A helical minibinder against the phosphocarrier protein HPr

The surface of HPr that this binder covered was mostly helical: an exposed hydrophobic patch, bordered by a histidine, an arginine and several small polar side chains. The target came from Eubacteriales, and the binder was 93 residues long. All structures were computed, and the effect of each mutation was judged from a model's assessment of the interface, with nothing measured.

Target sequence: MKQLAVRVQSETGLHARPASQFVTEASRYSSEIKVQKNEKLVNGKSIMGILGLCVNTGDEIIIIAEGEDEAQAIEGINLLFEGGL

Starting binder: SSPVDVFRAALREASRELGGRPEAIPDEMVDDVADWIEEVLNAGDGEEADRDRALAITMLRMMISDFDEMADHLKKLDEDKAAARAVIEELEQ

Computed backbone of the complex, before any changes:
């Protein structure tokens, strides 16, 4: 299991467009991916789950990956947030 | 009604049926989704517009997949309910 804490920098947080980009990236990996905001934990491969977190600019979230490619999943997701998400 | 208006209403209703589940999204987020799709439909031609159309299609397919998964879960719950009702009938004999 690997974890990544990020602070969301996207101007629209994880609303429709950036949420879609995130879920698309997360879905590339076989690992289970969860996303946590405060007390809410959702499936990172579920677009409805991500939208339901209501992540805004400046929010801190934790990505949790567990599986065969968990290291690659965390790195790919980290690059996505470093790229402006 | 346009297809986006139909989708907006359907997504709002589906989310309200989810209630307090983590996948339930507020009406404001339903509107964000529908508004973004409308923006993509009204975009002109170009590489970025093409990428946005592909991403919106991908998002909609992901939503359909989420709804299919929820529908499968409800089907399994119906089976559990039927089994429980059968046990109730036996106990009441």
């Amino acid at each position: 299991m690997k974890q990544l804490a990020v602070r969301v920098q996207s101007e629209t947080g994880l609303h429709a467009r950036p949420a879609s980009q995130f879920v698309t990236e997360a879905s590339r990996y076989s690992s289970e991916i969860k996303v946590q905001k405060n007390e809410k934990l959702v499936n990172g491969k579920s677009i409805m789950g991500i939208l339901g977190l209501c992540v805004n600019t400046g929010d801190e979230i934790i990505i949790i990956a567990e599986g065969e490619d968990e290291a690659q999943a965390i790195e790919g997701i980290n690059l996505l947030f470093e790229g402006g998400l | 009604s346009s297809p986006v208006d139909v989708f907006r209403a359907a997504l709002r209703e589906a989310s309200r049926e989810l209630g307090g589940r983590p996948e339930a999204i507020p009406d404001e987020m339903v509107d964000d989704v529908a508004d973004w799709i409308e923006e993509v439909l009204n975009a002109g031609d170009g590489e970025e517009a093409d990428r946005d159309r592909a991403l919106a299609i991908t998002m909609l397919r992901m939503m359909i997949s989420d709804f299919d998964e929820m529908a499968d879960h409800l089907k399994k719950l119906d089976e559990d309910k039927a089994a429980a009702r059968a046990v109730i009938e036996e106990l009441e004999q």

At the start, the binder's L11, E23, M63 and F67 surrounded target M48, while I25, M29 and V33 covered target L51. Binder M59, M62 and M63 met target I47. Among the polar contacts, binder D32 hydrogen-bonded to target H15, D52 formed a salt bridge with target R17, and D66 hydrogen-bonded to target S46 and the backbone of I47 and M48. Each design was made from the best design so far and compared with it.

The first design, L18->A/P22->I, was predicted to impair binding severely. Position 18, in helix 1, had no steady target contact either way. In the following loop, isoleucine settled against target M48 where proline had only grazed the surface, but binder E23 and M63 lost that methionine. Removing a rigid proline may have rearranged the loop.

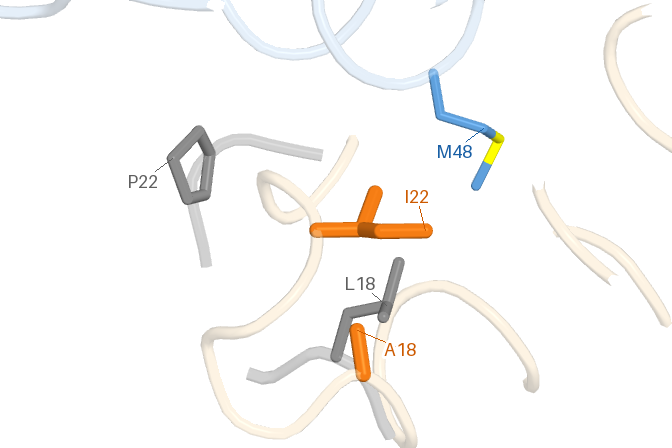
L18->A/P22->I near target M48, with the old binder laid onto the new pose, old side chains in gray, new ones in orange and target residues in blue. These views use one predicted model apiece and draw its polar contacts as dashes; the text counts only contacts that most of the models share.

With A24->S/L55->V, predicted binding was reduced. Loop position 24 stayed at the fringe of the interface. In helix 3, leucine had rested on target S20 and Q21, whereas valine touched R17 and made a backbone hydrogen bond to S20. The shorter, branched side chain may have filled this site less well.

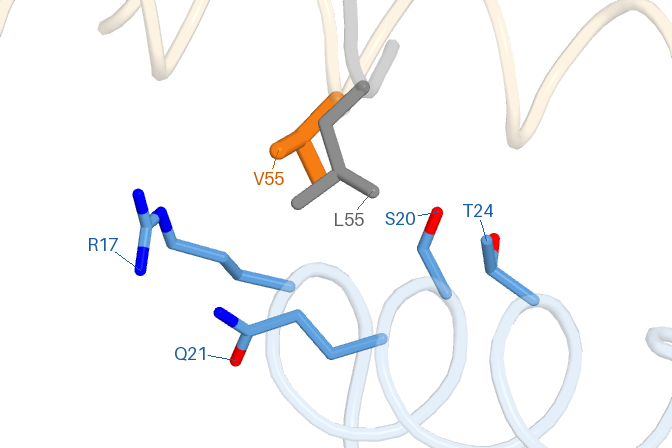
L55->V with target R17, S20, Q21 and T24.

The modelled interface deteriorated sharply with A24->I/M62->N. Position 24 still just brushed target G52. In helix 3, asparagine hydrogen-bonded to the target backbone at K45 and I47 but gave up methionine's contacts with S20 and V23, probably a poor trade on a partly hydrophobic surface.

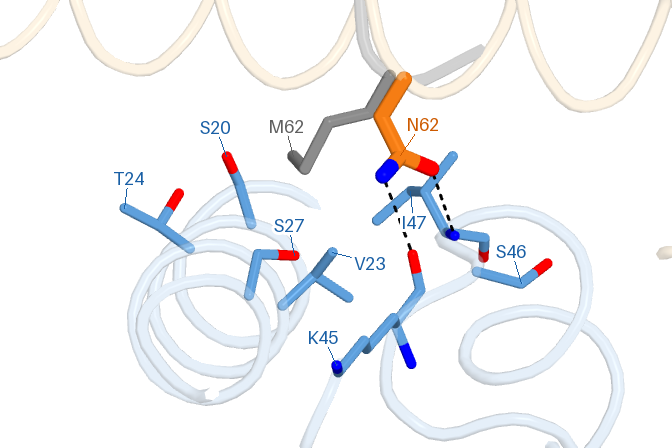
M62->N with target S20, V23, K45 and I47.

L11->F, alone in helix 1, was predicted to be deleterious. Both side chains reached target M48, and binder I25 slipped off target G52. The ring may have been too bulky for the crowded space around the methionine.

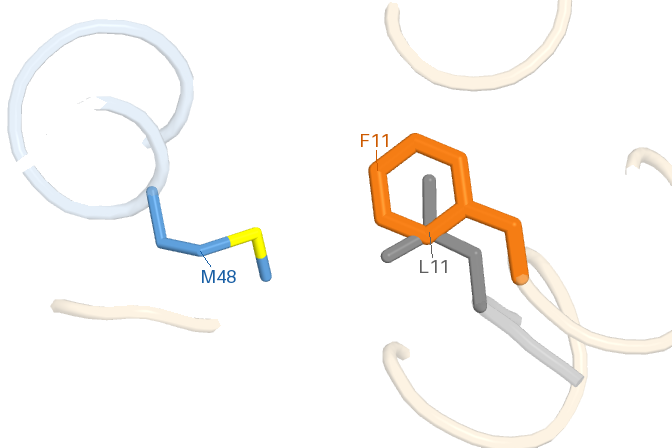
L11->F beside target M48.

For E23->F/L55->E, predicted binding fell steeply. The original residues had touched target M48 and the S20–Q21 pair, respectively. The model could not place this binder reliably, so the new contacts were unknown.

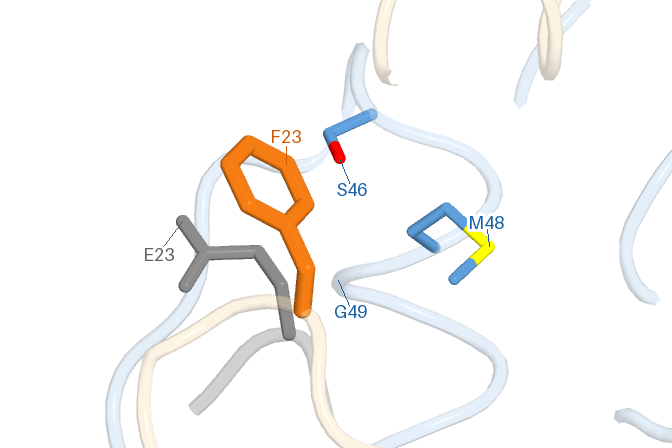
E23->F with target S46, M48 and G49.

E23->R/D32->S was also predicted to be strongly deleterious. Arginine in the loop lost contact with target M48. In helix 2, serine lay against target H15 and bonded to the A16 backbone, but lacked aspartate's hydrogen bond to the histidine. Both mutations removed a negative charge, and either could have mattered.

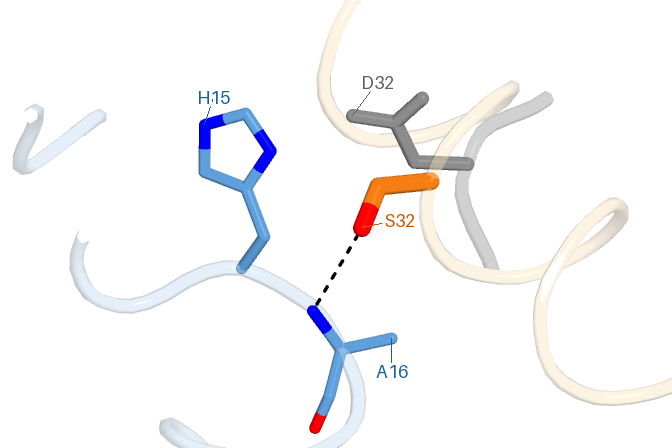
D32->S with target H15 and A16.

Next came E23->R/L55->H, which was predicted to impair binding greatly. It put polar side chains of different shape where the binder had met target M48, S20 and Q21. With no dependable pose, the cause stayed unclear.

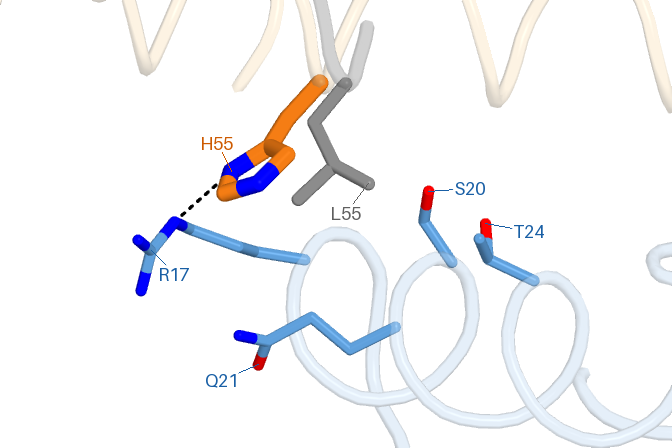
L55->H with target R17, S20, Q21 and T24.

E23->A/I25->W likewise reduced predicted binding by a large margin. The position of the binder was again uncertain. Tryptophan may have been too large for isoleucine's place on target L51 and G52, though the loss of the glutamate could equally have been responsible.

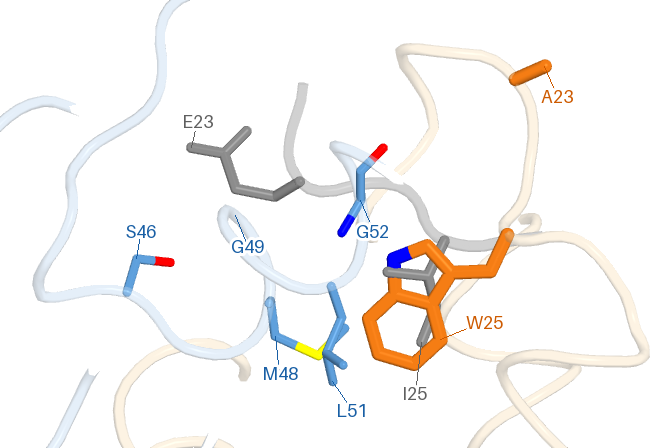
E23->A/I25->W with target M48, G49, L51 and G52.

R12->K was predicted to be neutral. This helix 1 position kept its charge and made no lasting target contact. Binder I25 lost target G52 here too, suggesting that this contact was dispensable.

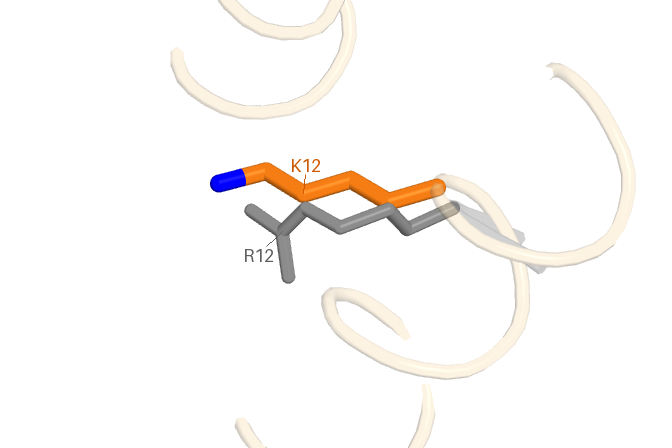
R12->K, with no target residue close enough to be drawn.

Predicted binding was essentially unchanged by D52->E in helix 3. Glutamate preserved the salt bridge to target R17 and also lay against it. The long, flexible arginine apparently accommodated either acid.

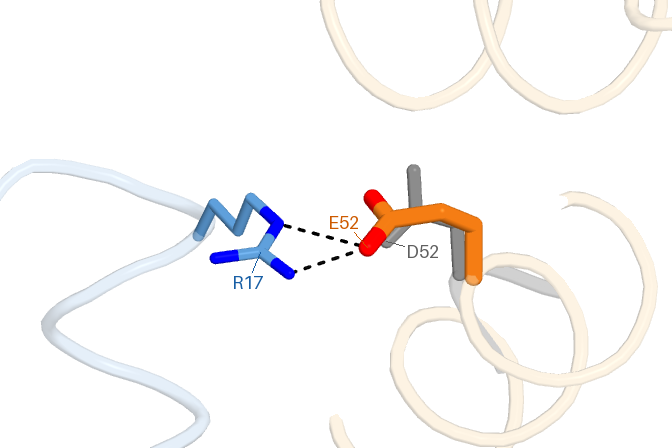
D52->E with target R17.

With I25->F/M62->F, the modelled interface deteriorated. F25 added target M48 to its contacts, and F62 exchanged target S20 for T24 and S27. Meanwhile binder L11 and M63 lost M48, so the rings may have displaced existing packing.

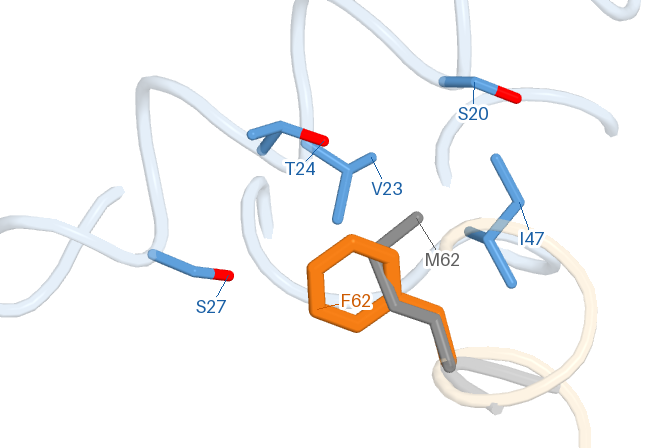
M62->F with target S20, V23, T24, S27 and I47.

I25->L/T58->A was predicted to improve binding. Leucine in the loop kept target L51 and traded G52 for M48, spanning the hydrophobic patch with its neighbors still in place. Position 58, in helix 3, remained marginal, while nearby L55 gained target R17 and a backbone hydrogen bond to S20. A smaller residue at 58 may have let the helix settle closer, but the two mutations were not tested separately. Both were carried forward in the new best design so far.

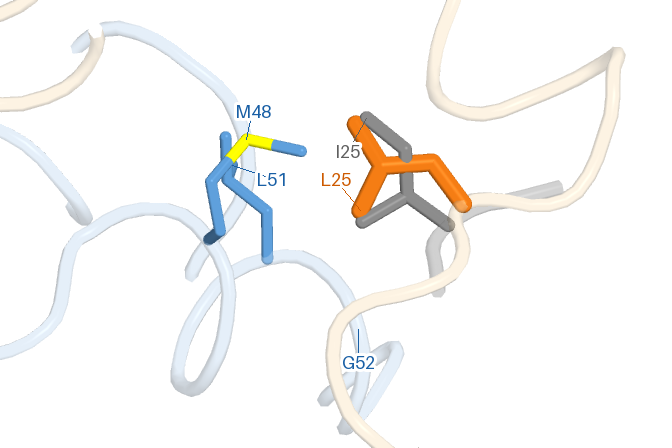
I25->L with target M48, L51 and G52.

On that background, W36->D in helix 2 was predicted to impair binding. Aspartate still touched target A16 and R17, and both it and binder E39 formed salt bridges to the arginine. These exposed charge pairs apparently could not replace tryptophan's broad nonpolar face.

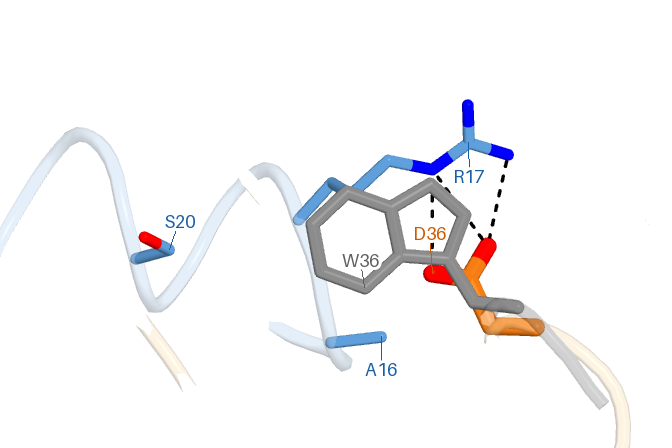
W36->D with target A16, R17 and S20.

E23->I/L55->F brought a large drop in predicted binding. Isoleucine did not hold target M48, and binder L11 and M63 lost it as well. Phenylalanine kept target S20 and Q21 but lost R17. Extra hydrophobic bulk thus seemed to disturb the fit.

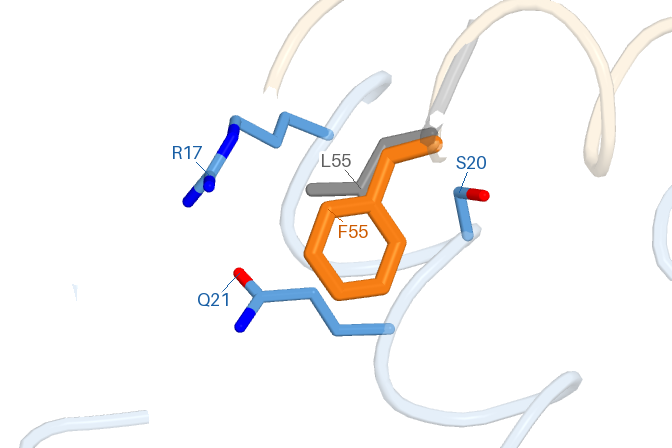
L55->F with target R17, S20 and Q21.

G20->D/E69->K was predicted to be beneficial. Neither the loop position nor the helix 3 position touched the target steadily, before or after, so the contacts offered no explanation. The pair was retained in the best design so far.

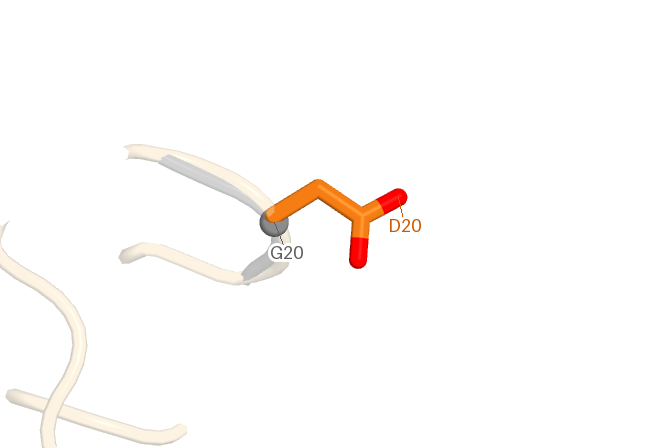
G20->D, with no target residue close enough to be drawn.

The modelled interface deteriorated greatly with L25->F/W36->F. Each phenylalanine kept its predecessor's partners, target M48 and L51 at position 25, and A16 and R17 at position 36. However, binder L11 lost M48, and M29 and V33 lost L51. As in the earlier design containing F25, the ring may have crowded its neighbors off the patch.

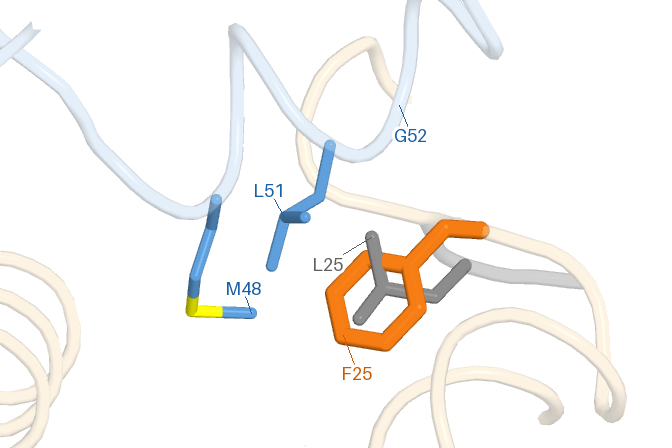
L25->F with target M48, L51 and G52.

M29->L/M63->Y reduced predicted binding. Leucine in helix 2 kept target H15 and C54 but lost L51, which tyrosine in helix 3 now reached alongside I47 and M48. Binder L11 and L25 lost M48, and V33 lost L51, again suggesting crowding by a ring.

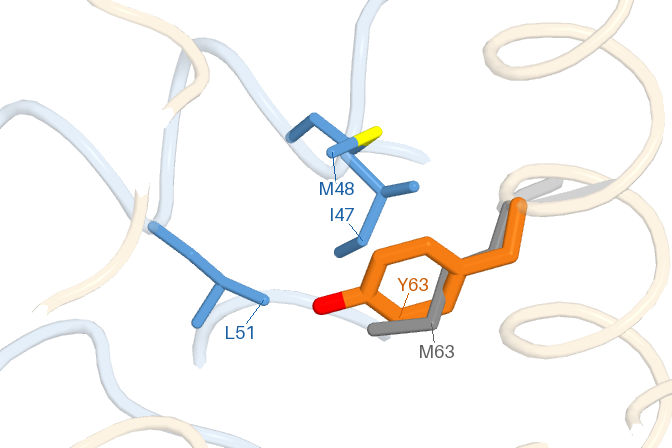
M63->Y with target I47, M48 and L51.

D45->G/M63->I left predicted binding about the same. Loop position 45 stayed clear of the target, and isoleucine kept methionine's contacts with target I47 and M48. An aliphatic side chain of similar size seemed sufficient there.

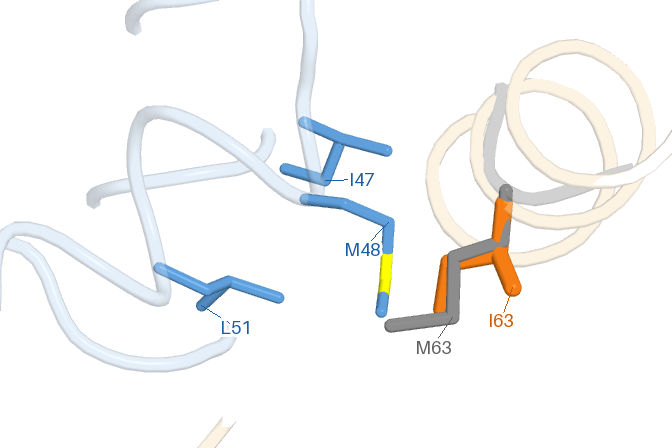
M63->I with target I47, M48 and L51.

K76->H was predicted to improve binding, and it was kept. Neither residue at this loop position made steady contact with the target, leaving the gain unexplained.

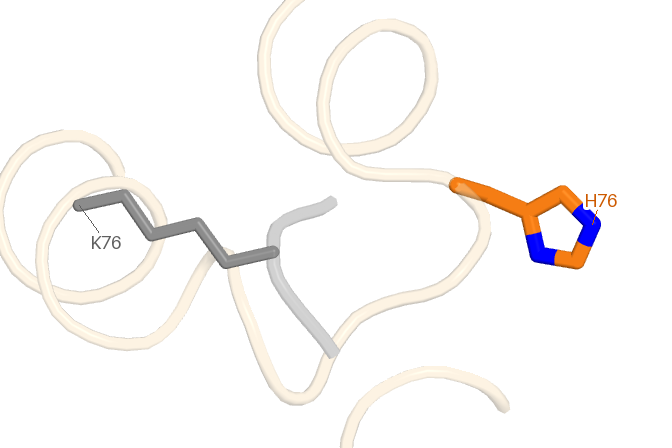
K76->H, with the old binder laid onto the new pose and no target residue close enough to be drawn.

That design was the best overall, carrying G20->D/I25->L/T58->A/E69->K/K76->H. Its interface was confidently modelled, and its predicted binding was far better than at the start, although only L25 among the new residues sat firmly against the target.

Final binder: SSPVDVFRAALREASRELGDRPEALPDEMVDDVADWIEEVLNAGDGEEADRDRALAIAMLRMMISDFDKMADHLKHLDEDKAAARAVIEELEQ

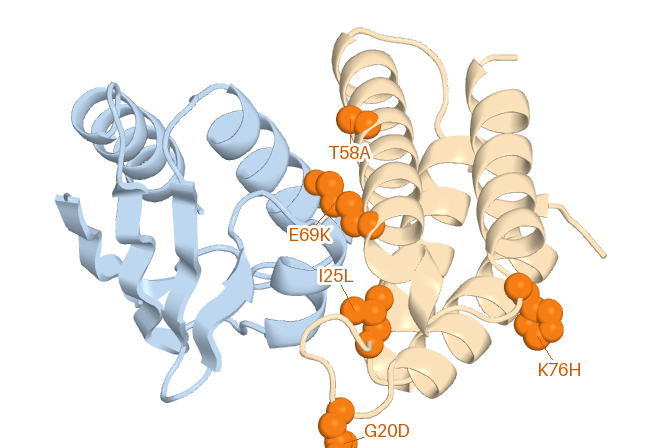
The final complex, with the target in pale blue, the binder in pale orange and the side chains that differ from the start as orange spheres.

Taken together, the predictions favored closely fitted, mostly aliphatic packing over target I47, M48 and L51. That meant leucine at binder positions 11 and 25, methionine at 29 and 62, and methionine or isoleucine at 63, supported by V33, M59 and F67, which were never varied. Around the patch, they favored tryptophan at 36 against target A16 and R17, either acid at 52 for the R17 salt bridge, and leucine at 55 over target S20 and Q21. Binder D32 held target H15, and the untested D66 held target S46 and the adjoining backbone.

The predictions disfavored new aromatic rings around target M48 and L51, and small polar residues in place of binder W36 or M62, even when these made new polar bonds. Every design that replaced binder E23 or L55 also fared worse, though always with a second mutation present. On this surface, the models favored preserving the existing fit over gaining a contact at a neighbor's expense.